The starting design is a 63-residue helical minibinder with no settled position on its target, a SUKH-4 family immunity protein from Streptomycetaceae. Every structure here is a prediction, and every statement about binding is inferred from those predictions, with nothing measured.

Target: MIAVQREGQESGSLWAVHPRTGSGRFVNSSLSAYLRSLLLVAEARPAMVGLDPLAAGTAVAGLQEALVAVDPAVFRSESAWWSVLVEQLWHGLL

Starting design: SPLALALARVEKMSDKEQARFLAEVLRELARSFRSSPESGEAEESSEEFISAGYDIIDLVENS

A model of the two together, with the target as the first chain:
């Protein structure tokens, strides 16, 4: 479940909240950042199909840099939402 | 570039406009993952993107 933080320095940020534990993983600093991040993935993913492992790794690194450019906090921790999803995307390309 | 124009447009959108555009982006992303038939992990990642996107659309439209 995604929730918007309403108070504090991170007001407006998106969090993935586990429904049973209430634990949160940071997603993006804003809805705008999330949408822009999805656009980057949507544009990058088709071009990655069929690449050899080295070229695929380069493409994933380029995507990671672009995601940071949109939202500097996107990979704030290894458990952050985008950190996990990019890792899953990379494993799916292998 | 088309991508650069799209990114700039998002910055000018209201929350409701972003939610509507997000629905379009999610449909394109889901289609992109389904065109990659070799990986169940790619399909799993698509489902996570779509689920999170619908949560956000619901949040915006019910606020």
């Amino acid at each position: 479940m995604i929730a918007v933080q309403r108070e504090g320095q991170e007001s407006g940020s998106l969090w993935a909240v586990h429904p049973r534990t209430g634990s949160g993983r940071f997603v993006n600093s804003s809805l705008s950042a999330y949408l822009r991040s999805l656009l980057l993935v949507a544009e990058a993913r088709p071009a990655m199909v069929g690449l050899d492992p080295l070229a695929a790794g380069t493409a994933v690194a380029g995507l990671q840099e672009a995601l940071v450019a949109v939202d500097p906090a996107v990979f704030r921790s290894e458990s952050a939402w985008w950190s996990v999803l990019v890792e899953q995307l990379w494993h799916g390309l292998l | 570039s088309p991508l650069a124009l799209a990114l700039a447009r998002v910055e000018k959108m209201s929350d409701k406009e972003q939610a509507r555009f997000l629905a379009e982006v999610l449909r394109e992303l889901a289609r992109s993952f389904r065109s990659s038939p070799e990986s169940g992990e790619a399909e799993e990642s698509s489902e996570e993107f779509i689920s999170a996107g619908y949560d956000i659309i619901d949040l915006v439209e019910n606020s």

The first variant pairs Glu11Ile in the binder's first helix with Phe49Ile in its third. Without a settled pose, neither original residue has contacts we can assign. Computed binding goes down, and the variant cannot be placed reliably either, so there is no structural explanation to offer.

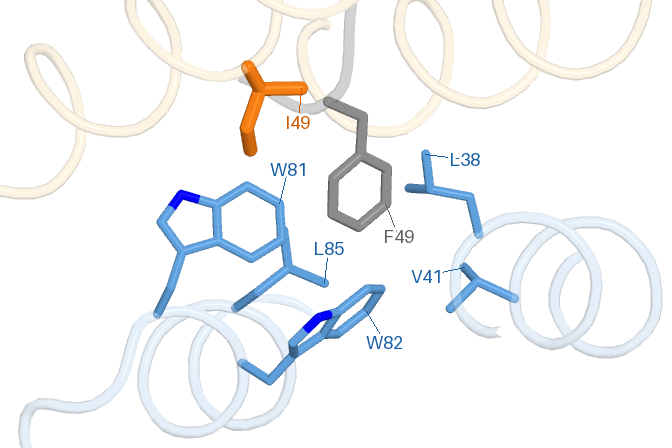
Phe49Ile, with the old side chain in gray, the new one in orange, and target residues Leu38, Val41, Trp81, Trp82 and Leu85 in blue. The close-ups each come from a single predicted structure, whose polar contacts are dashed; some don't hold up in repeat predictions, and the text doesn't count them.

Again from the start, Leu22Met in the second helix comes with Phe49Trp, both at positions whose partners are undefined. Predicted affinity is about the same. A more flexible side chain and a larger ring together still leave the pose uncertain, and neither is kept.

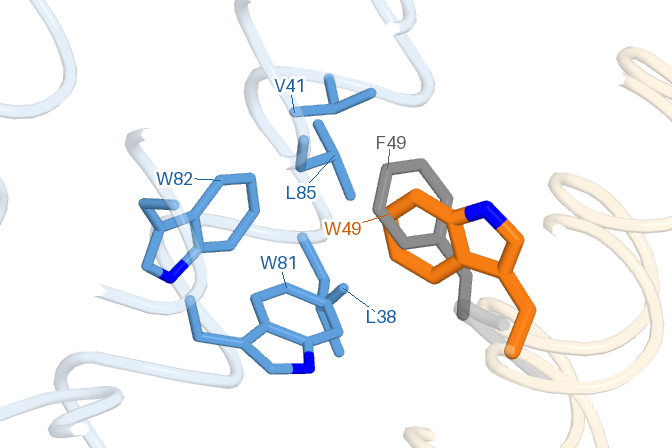
Phe49Trp with target residues Leu38, Val41, Trp81, Trp82 and Leu85.

Val10Leu and Glu11Trp enlarge two neighbors on the first helix, likewise without assignable contacts. This variant is expected to be a weaker binder, and its placement remains unclear. Both variants that replace Glu11 have fared worse, which may mean the glutamate is useful, though each carries a second mutation.

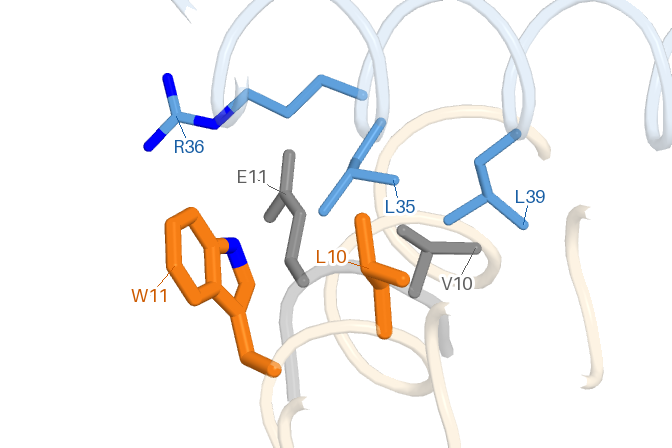
Val10Leu and Glu11Trp near target Leu35, Arg36 and Leu39, with the old binder overlaid on the new pose.

Ala42Gly and Ser46Ala trim two small residues in the third helix, neither with a known partner. Computed binding goes up, and this becomes the running best. The binder now has a defined pose, with its second helix against target Leu35, Leu38 and Leu39. Yet neither new residue keeps a steady contact with the target. The effect may be indirect, through how the third helix bends or packs, and the two mutations cannot be separated.

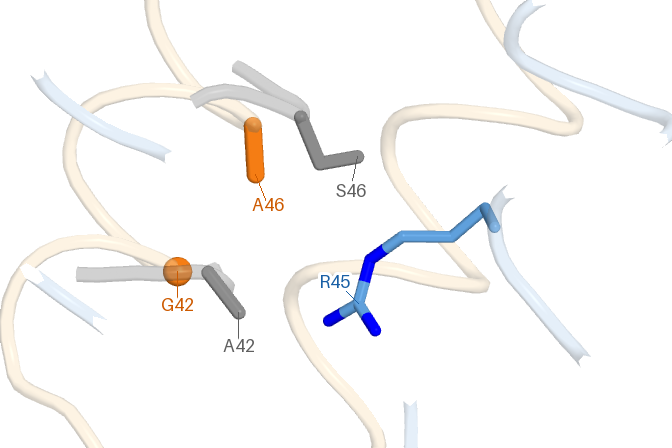
Ala42Gly and Ser46Ala with target Arg45.

On that background come Leu22Arg and Glu41Leu. Binder Leu22 rests against target Tyr34, Leu35 and Leu38, while Glu41, in the third helix, lies against target Gln88 and His91. Predicted affinity is much lower, and the defined pose is lost. A charge forced into a hydrophobic patch is a plausible cause, although removing the glutamate may contribute.

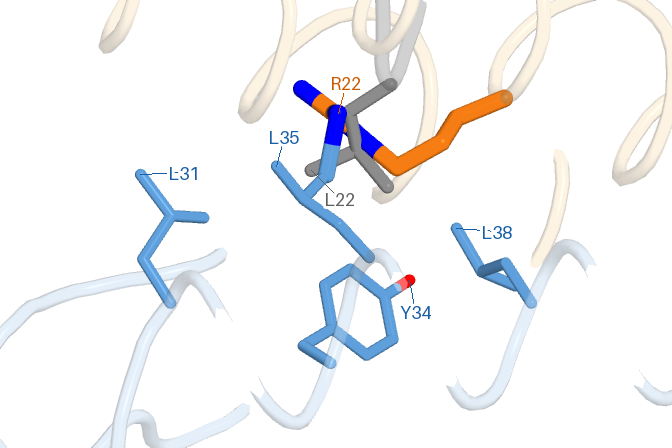
Leu22Arg with target Leu31, Tyr34, Leu35 and Leu38.

Leu29Ile moves the branch point of a second-helix side chain that contacts target Leu38, Val41 and Ala42. The mutation is predicted to diminish binding. Isoleucine touches the same residues; elsewhere, binder Ser36 gains a hydrogen bond to target Arg45 and binder Glu41 stops packing against target His91. These contacts do not readily explain the loss, though a beta-branched residue may suit the helix less well.

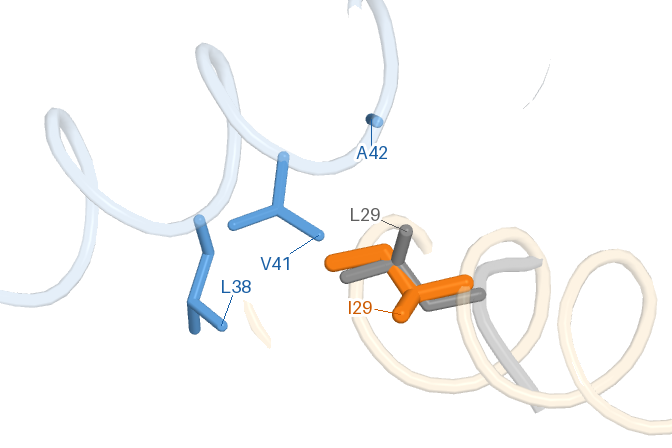
Leu29Ile with target Leu38, Val41 and Ala42.

Leu22Met now appears alone, replacing the leucine that meets target Tyr34, Leu35 and Leu38. Predicted affinity is higher, and the mutation joins the running best. Methionine keeps those partners and also reaches target Leu31, although binder Phe49 loses contact with target Leu38. Its longer, flexible chain probably follows the patch better while staying nonpolar. The earlier pairing with Phe49Trp showed no gain, perhaps because tryptophan offset it or because that binder had no settled pose.

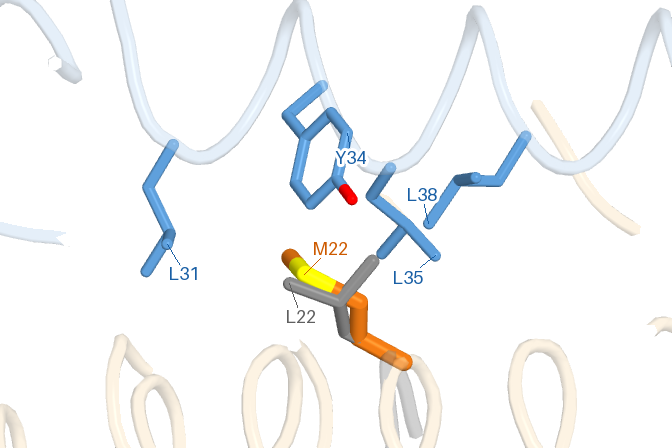
Leu22Met with target Leu31, Tyr34, Leu35 and Leu38.

Ala6Leu and Glu44Tyr enlarge two peripheral residues: Ala6 in the first helix grazes target Leu39, and Glu44 in the third grazes target Gln88. Computed binding goes down. The leucine does settle against Leu39, and the tyrosine hydrogen-bonds to target Trp81 and lies against Val84 and Leu85. However, binder Met22 loses target Tyr34, and binder Leu29 loses target Leu38 and Ala42. Gains at the edges seem to come at the expense of the center.

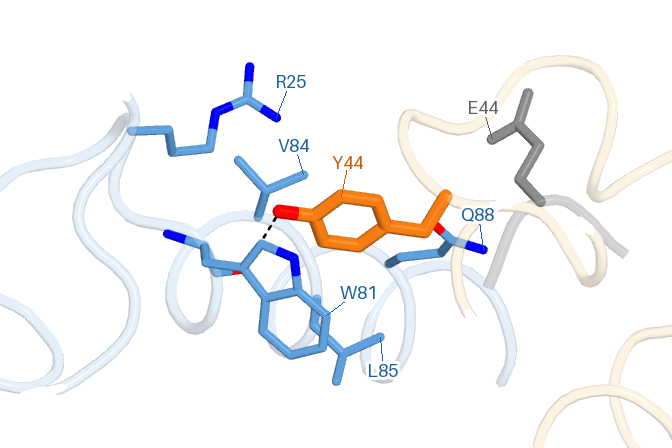
Glu44Tyr with target Arg25, Trp81, Val84, Leu85 and Gln88.

The next variant combines Gln18Asp and Val60Phe. Gln18, early in the second helix, leans on target Leu35, and Val60, near the binder's end, just brushes target Leu31. The result is expected to be a far weaker binder, with no reliable pose. A short, charged aspartate beside a leucine could be responsible, as could a ring too bulky for its space.

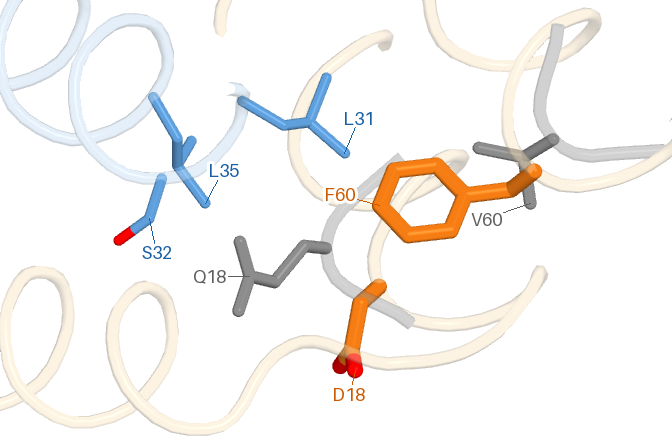
Gln18Asp and Val60Phe near target Leu31, Ser32 and Leu35, with the variant overlaid on the earlier pose.

Val25Ala shortens a residue in the middle of the second helix that sits on target Leu38 and Leu39. Computed binding drops sharply. Alanine reaches only Leu38, and binder Leu29 also loses target Leu38 and Ala42. New contacts appear farther out, but they apparently cannot make up for a gap in the central hydrophobic packing.

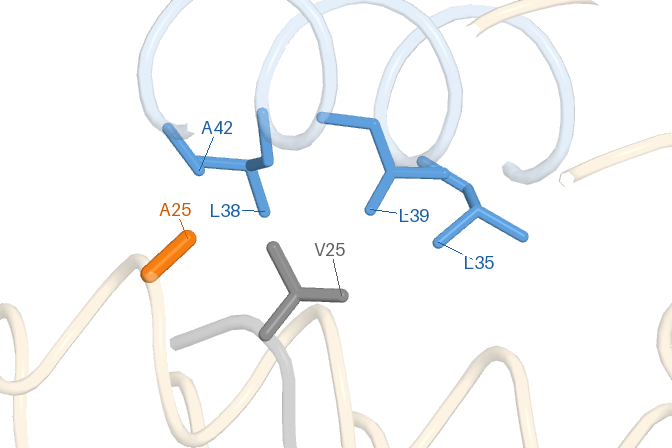
Val25Ala with target Leu35, Leu38, Leu39 and Ala42.

Ser32Arg and Glu41Gln alter two polar contacts. Binder Ser32, late in the second helix, hydrogen-bonds to target Arg45, while Glu41 touches target Gln88 and hydrogen-bonds to His91. Predicted affinity is far lower. The arginine bonds instead to the backbone of target Ala42 and touches Pro46, and the glutamine retains only a glancing contact with Gln88. Both original hydrogen bonds are gone, and a positive charge near Arg45 may add to the cost.

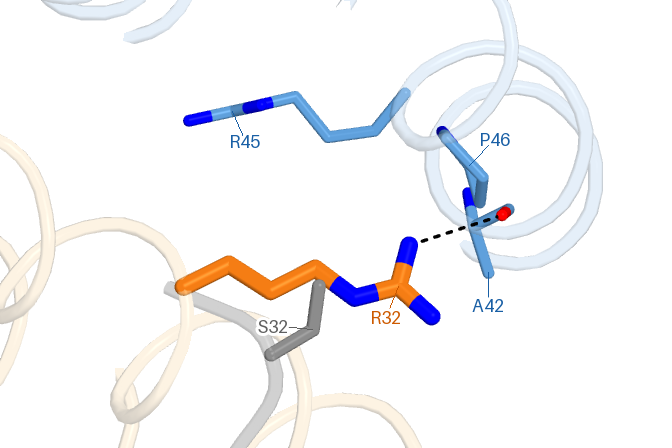
Ser32Arg with target Ala42, Arg45 and Pro46.

Ser32Ala alone removes the hydroxyl from the binder serine that bonds to target Arg45. This is predicted to diminish binding. Alanine still touches the arginine but makes no hydrogen bond, and binder Gln18, Met22 and Leu29 each lose a contact. Together with the previous variant, this suggests that a small hydrogen-bonding residue here helps seat the second helix.

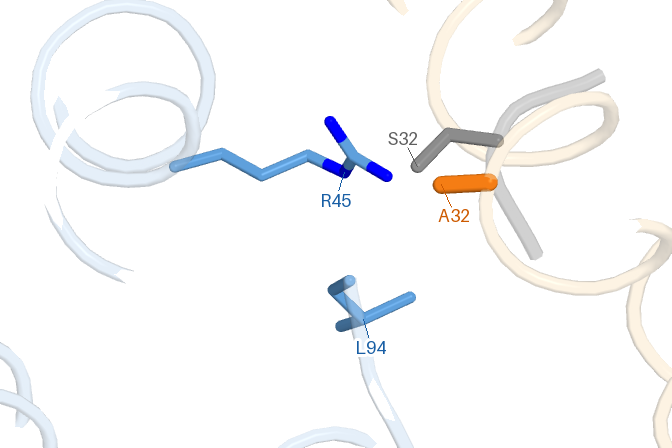
Ser32Ala near target Arg45 and Leu94, with the old binder overlaid on the new pose.

Leu59Val shortens a residue near the end of the third helix that rests on Val4, in a target strand. Computed binding is essentially unchanged, so the running best stays. The valine only skims target Ile2 and Val4, with contacts both gained and lost elsewhere. Close packing at this edge appears to matter little.

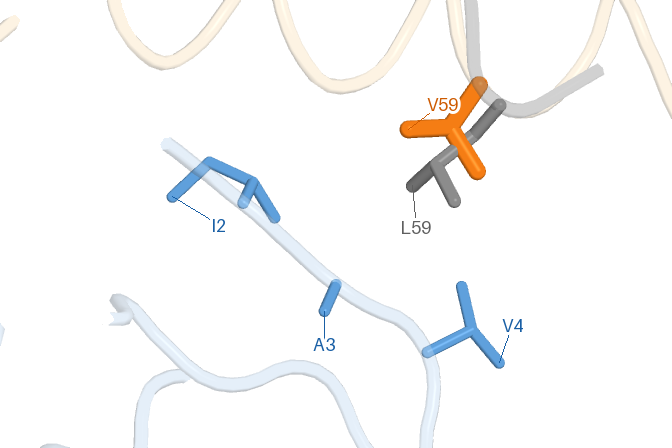
Leu59Val with target Ile2, Ala3 and Val4.

Gln18Glu and Leu26Val both fall on the second helix, where the glutamine contacts target Leu35 and the leucine contacts target Leu38. Computed binding goes down steeply, and the binder can no longer be placed with confidence. Both variants with an acid at position 18 have now lost the pose, but neither isolates it, and here the shorter valine could also leave a hole over Leu38.

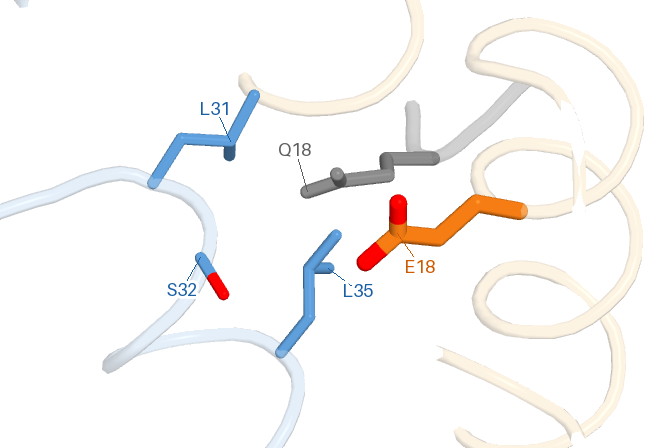
Gln18Glu with target Leu31, Ser32 and Leu35.

Ala6Gln comes with Glu38Leu. Binder Ala6 has only its light touch on target Leu39, while Glu38, in the loop between the second and third helices, forms a salt bridge with target Arg45. The variant is expected to be a much stronger binder and becomes the running best.

Gln6 still only grazes Leu39, but the new leucine trades the salt bridge for contact with Leu94, the target's last residue. Binder Phe33 joins it there, giving up target Val41 and Leu89. Binder Leu7 and Gln18 gain target Leu39 and Leu31, respectively, while binder Leu29 loses target Leu38. The hydrophobic cluster around Leu94 is an attractive explanation, though neither mutation is tested alone.

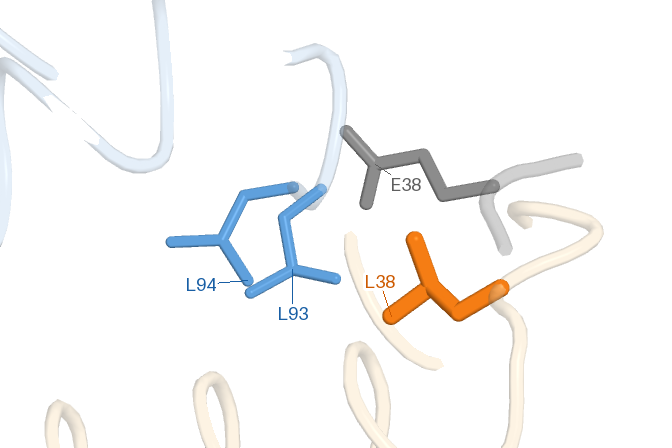
Glu38Leu near target Leu93 and Leu94, with the old binder overlaid on the new pose.

Glu11Leu and Phe21Met replace a glutamate that forms a salt bridge with target Arg36 and a second-helix ring that covers target Leu35 and Leu39. Predicted affinity is lower. The leucine touches Arg36 without pairing its charge, and the methionine keeps only Leu35. Either loss could account for the result, and the first would fit the early variants that replaced Glu11.

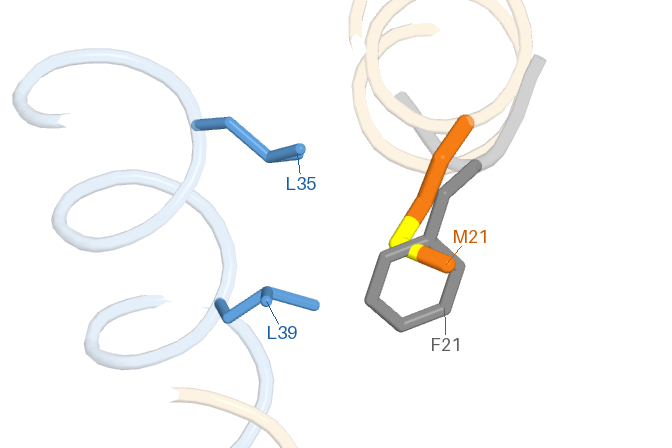
Phe21Met with target Leu35 and Leu39.

Ser45Ala takes the hydroxyl from a third-helix serine that hydrogen-bonds to target Gln88 and touches Leu94. The mutation is predicted to diminish binding greatly. Alanine makes only faint contact with target Leu85 and Gln88, and the whole pose shifts, pulling binder Leu7 and Val10 off target Arg36. The serine's hydrogen bond probably helps hold the binder in register.

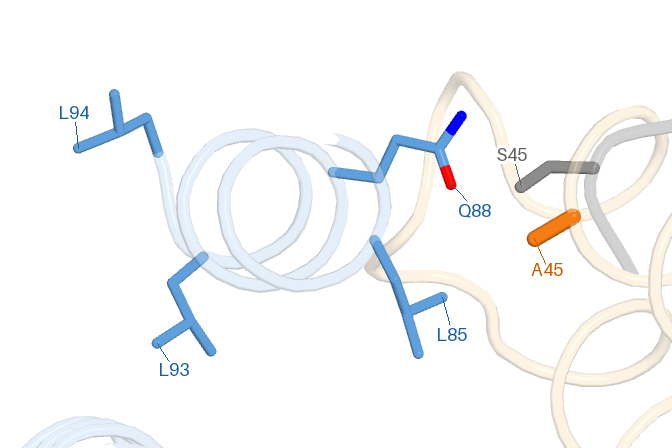
Ser45Ala with target Leu85, Gln88, Leu93 and Leu94.

Leu7Gln puts an amide where a first-helix leucine lies across target Arg36 and Leu39. Predicted affinity holds about level, and the mutation is not carried forward. Glutamine loses Leu39 but hydrogen-bonds to both the side chain and backbone of Arg36, which looks like an even exchange of nonpolar for polar contact.

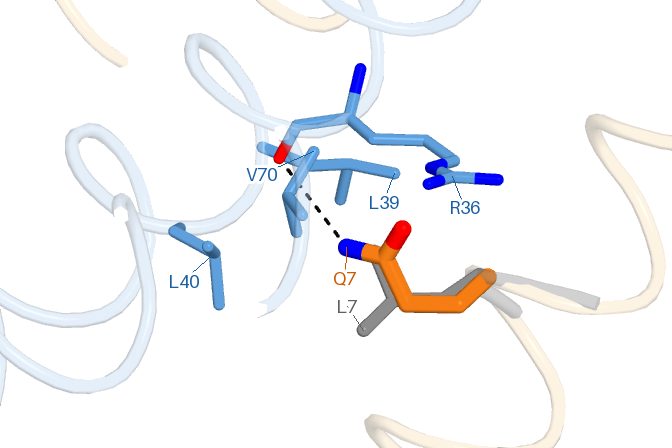
Leu7Gln with target Arg36, Leu39, Leu40 and Val70.

Ile56Val removes one carbon from a third-helix residue that contacts target Leu14 and Tyr34. Computed binding stays much the same, and the running best keeps its isoleucine. Valine retains both partners and also touches target Ile2, so either branched side chain seems adequate.

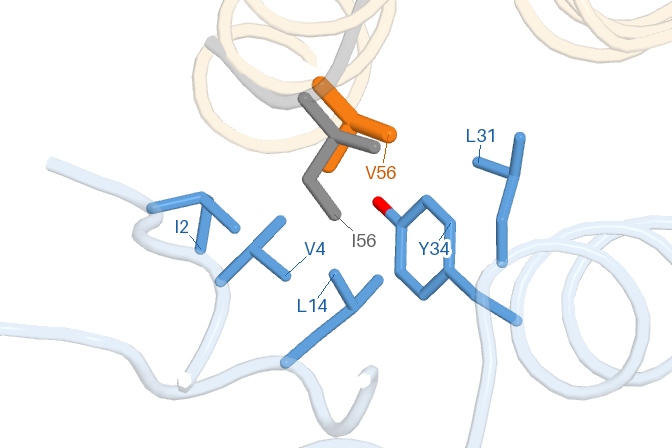
Ile56Val with target Ile2, Val4, Leu14, Leu31 and Tyr34.

The best design overall carries Ala6Gln, Leu22Met, Glu38Leu, Ala42Gly and Ser46Ala. Its predicted affinity is far higher than that of the starting design, and its interface is modelled with confidence.

Final design: SPLALQLARVEKMSDKEQARFMAEVLRELARSFRSSPLSGEGEESAEEFISAGYDIIDLVENS

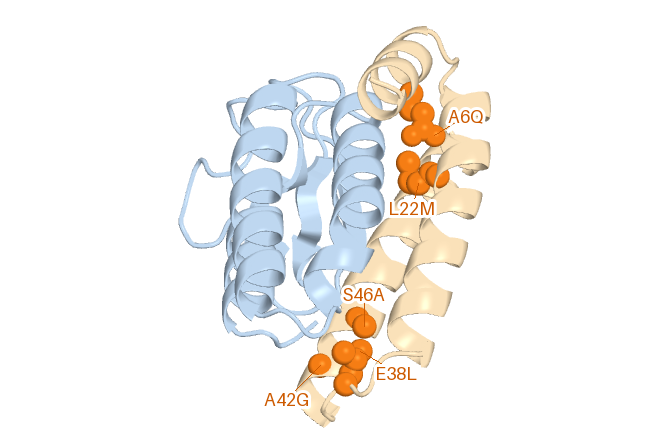
The final complex, with the target in pale blue, the binder in pale orange, and side chains that differ from the start as orange spheres.

Against this target, the predictions favor close hydrophobic coverage of the helical face formed by target Leu31, Tyr34, Leu35, Leu38, Leu39, Val41 and Ala42. The binder's second helix supplies much of it through Phe21, Met22, Val25, Leu26 and Leu29, with Phe49 joining from the third. Shape matters here: single mutations favor methionine over leucine at 22, valine over alanine at 25, and leucine over isoleucine at 29. The best design also covers target Leu94 with binder Phe33 and Leu38, and has glycine and alanine at binder positions 42 and 46, though these features arose from paired mutations.

Around that core, the predictions favor small hydrogen-bonding residues, with binder Ser45 facing target Gln88 and binder Ser32 facing target Arg45. Less directly, they support an acid at binder position 11 for target Arg36 and a neutral glutamine at 18. Binder positions 7, 56 and 59 tolerate the substitutions tried. The changes to avoid are putting charge against the hydrophobic face, shrinking central side chains, removing either serine's hydroxyl, and adding bulk at the rim that loosens the second helix's contacts.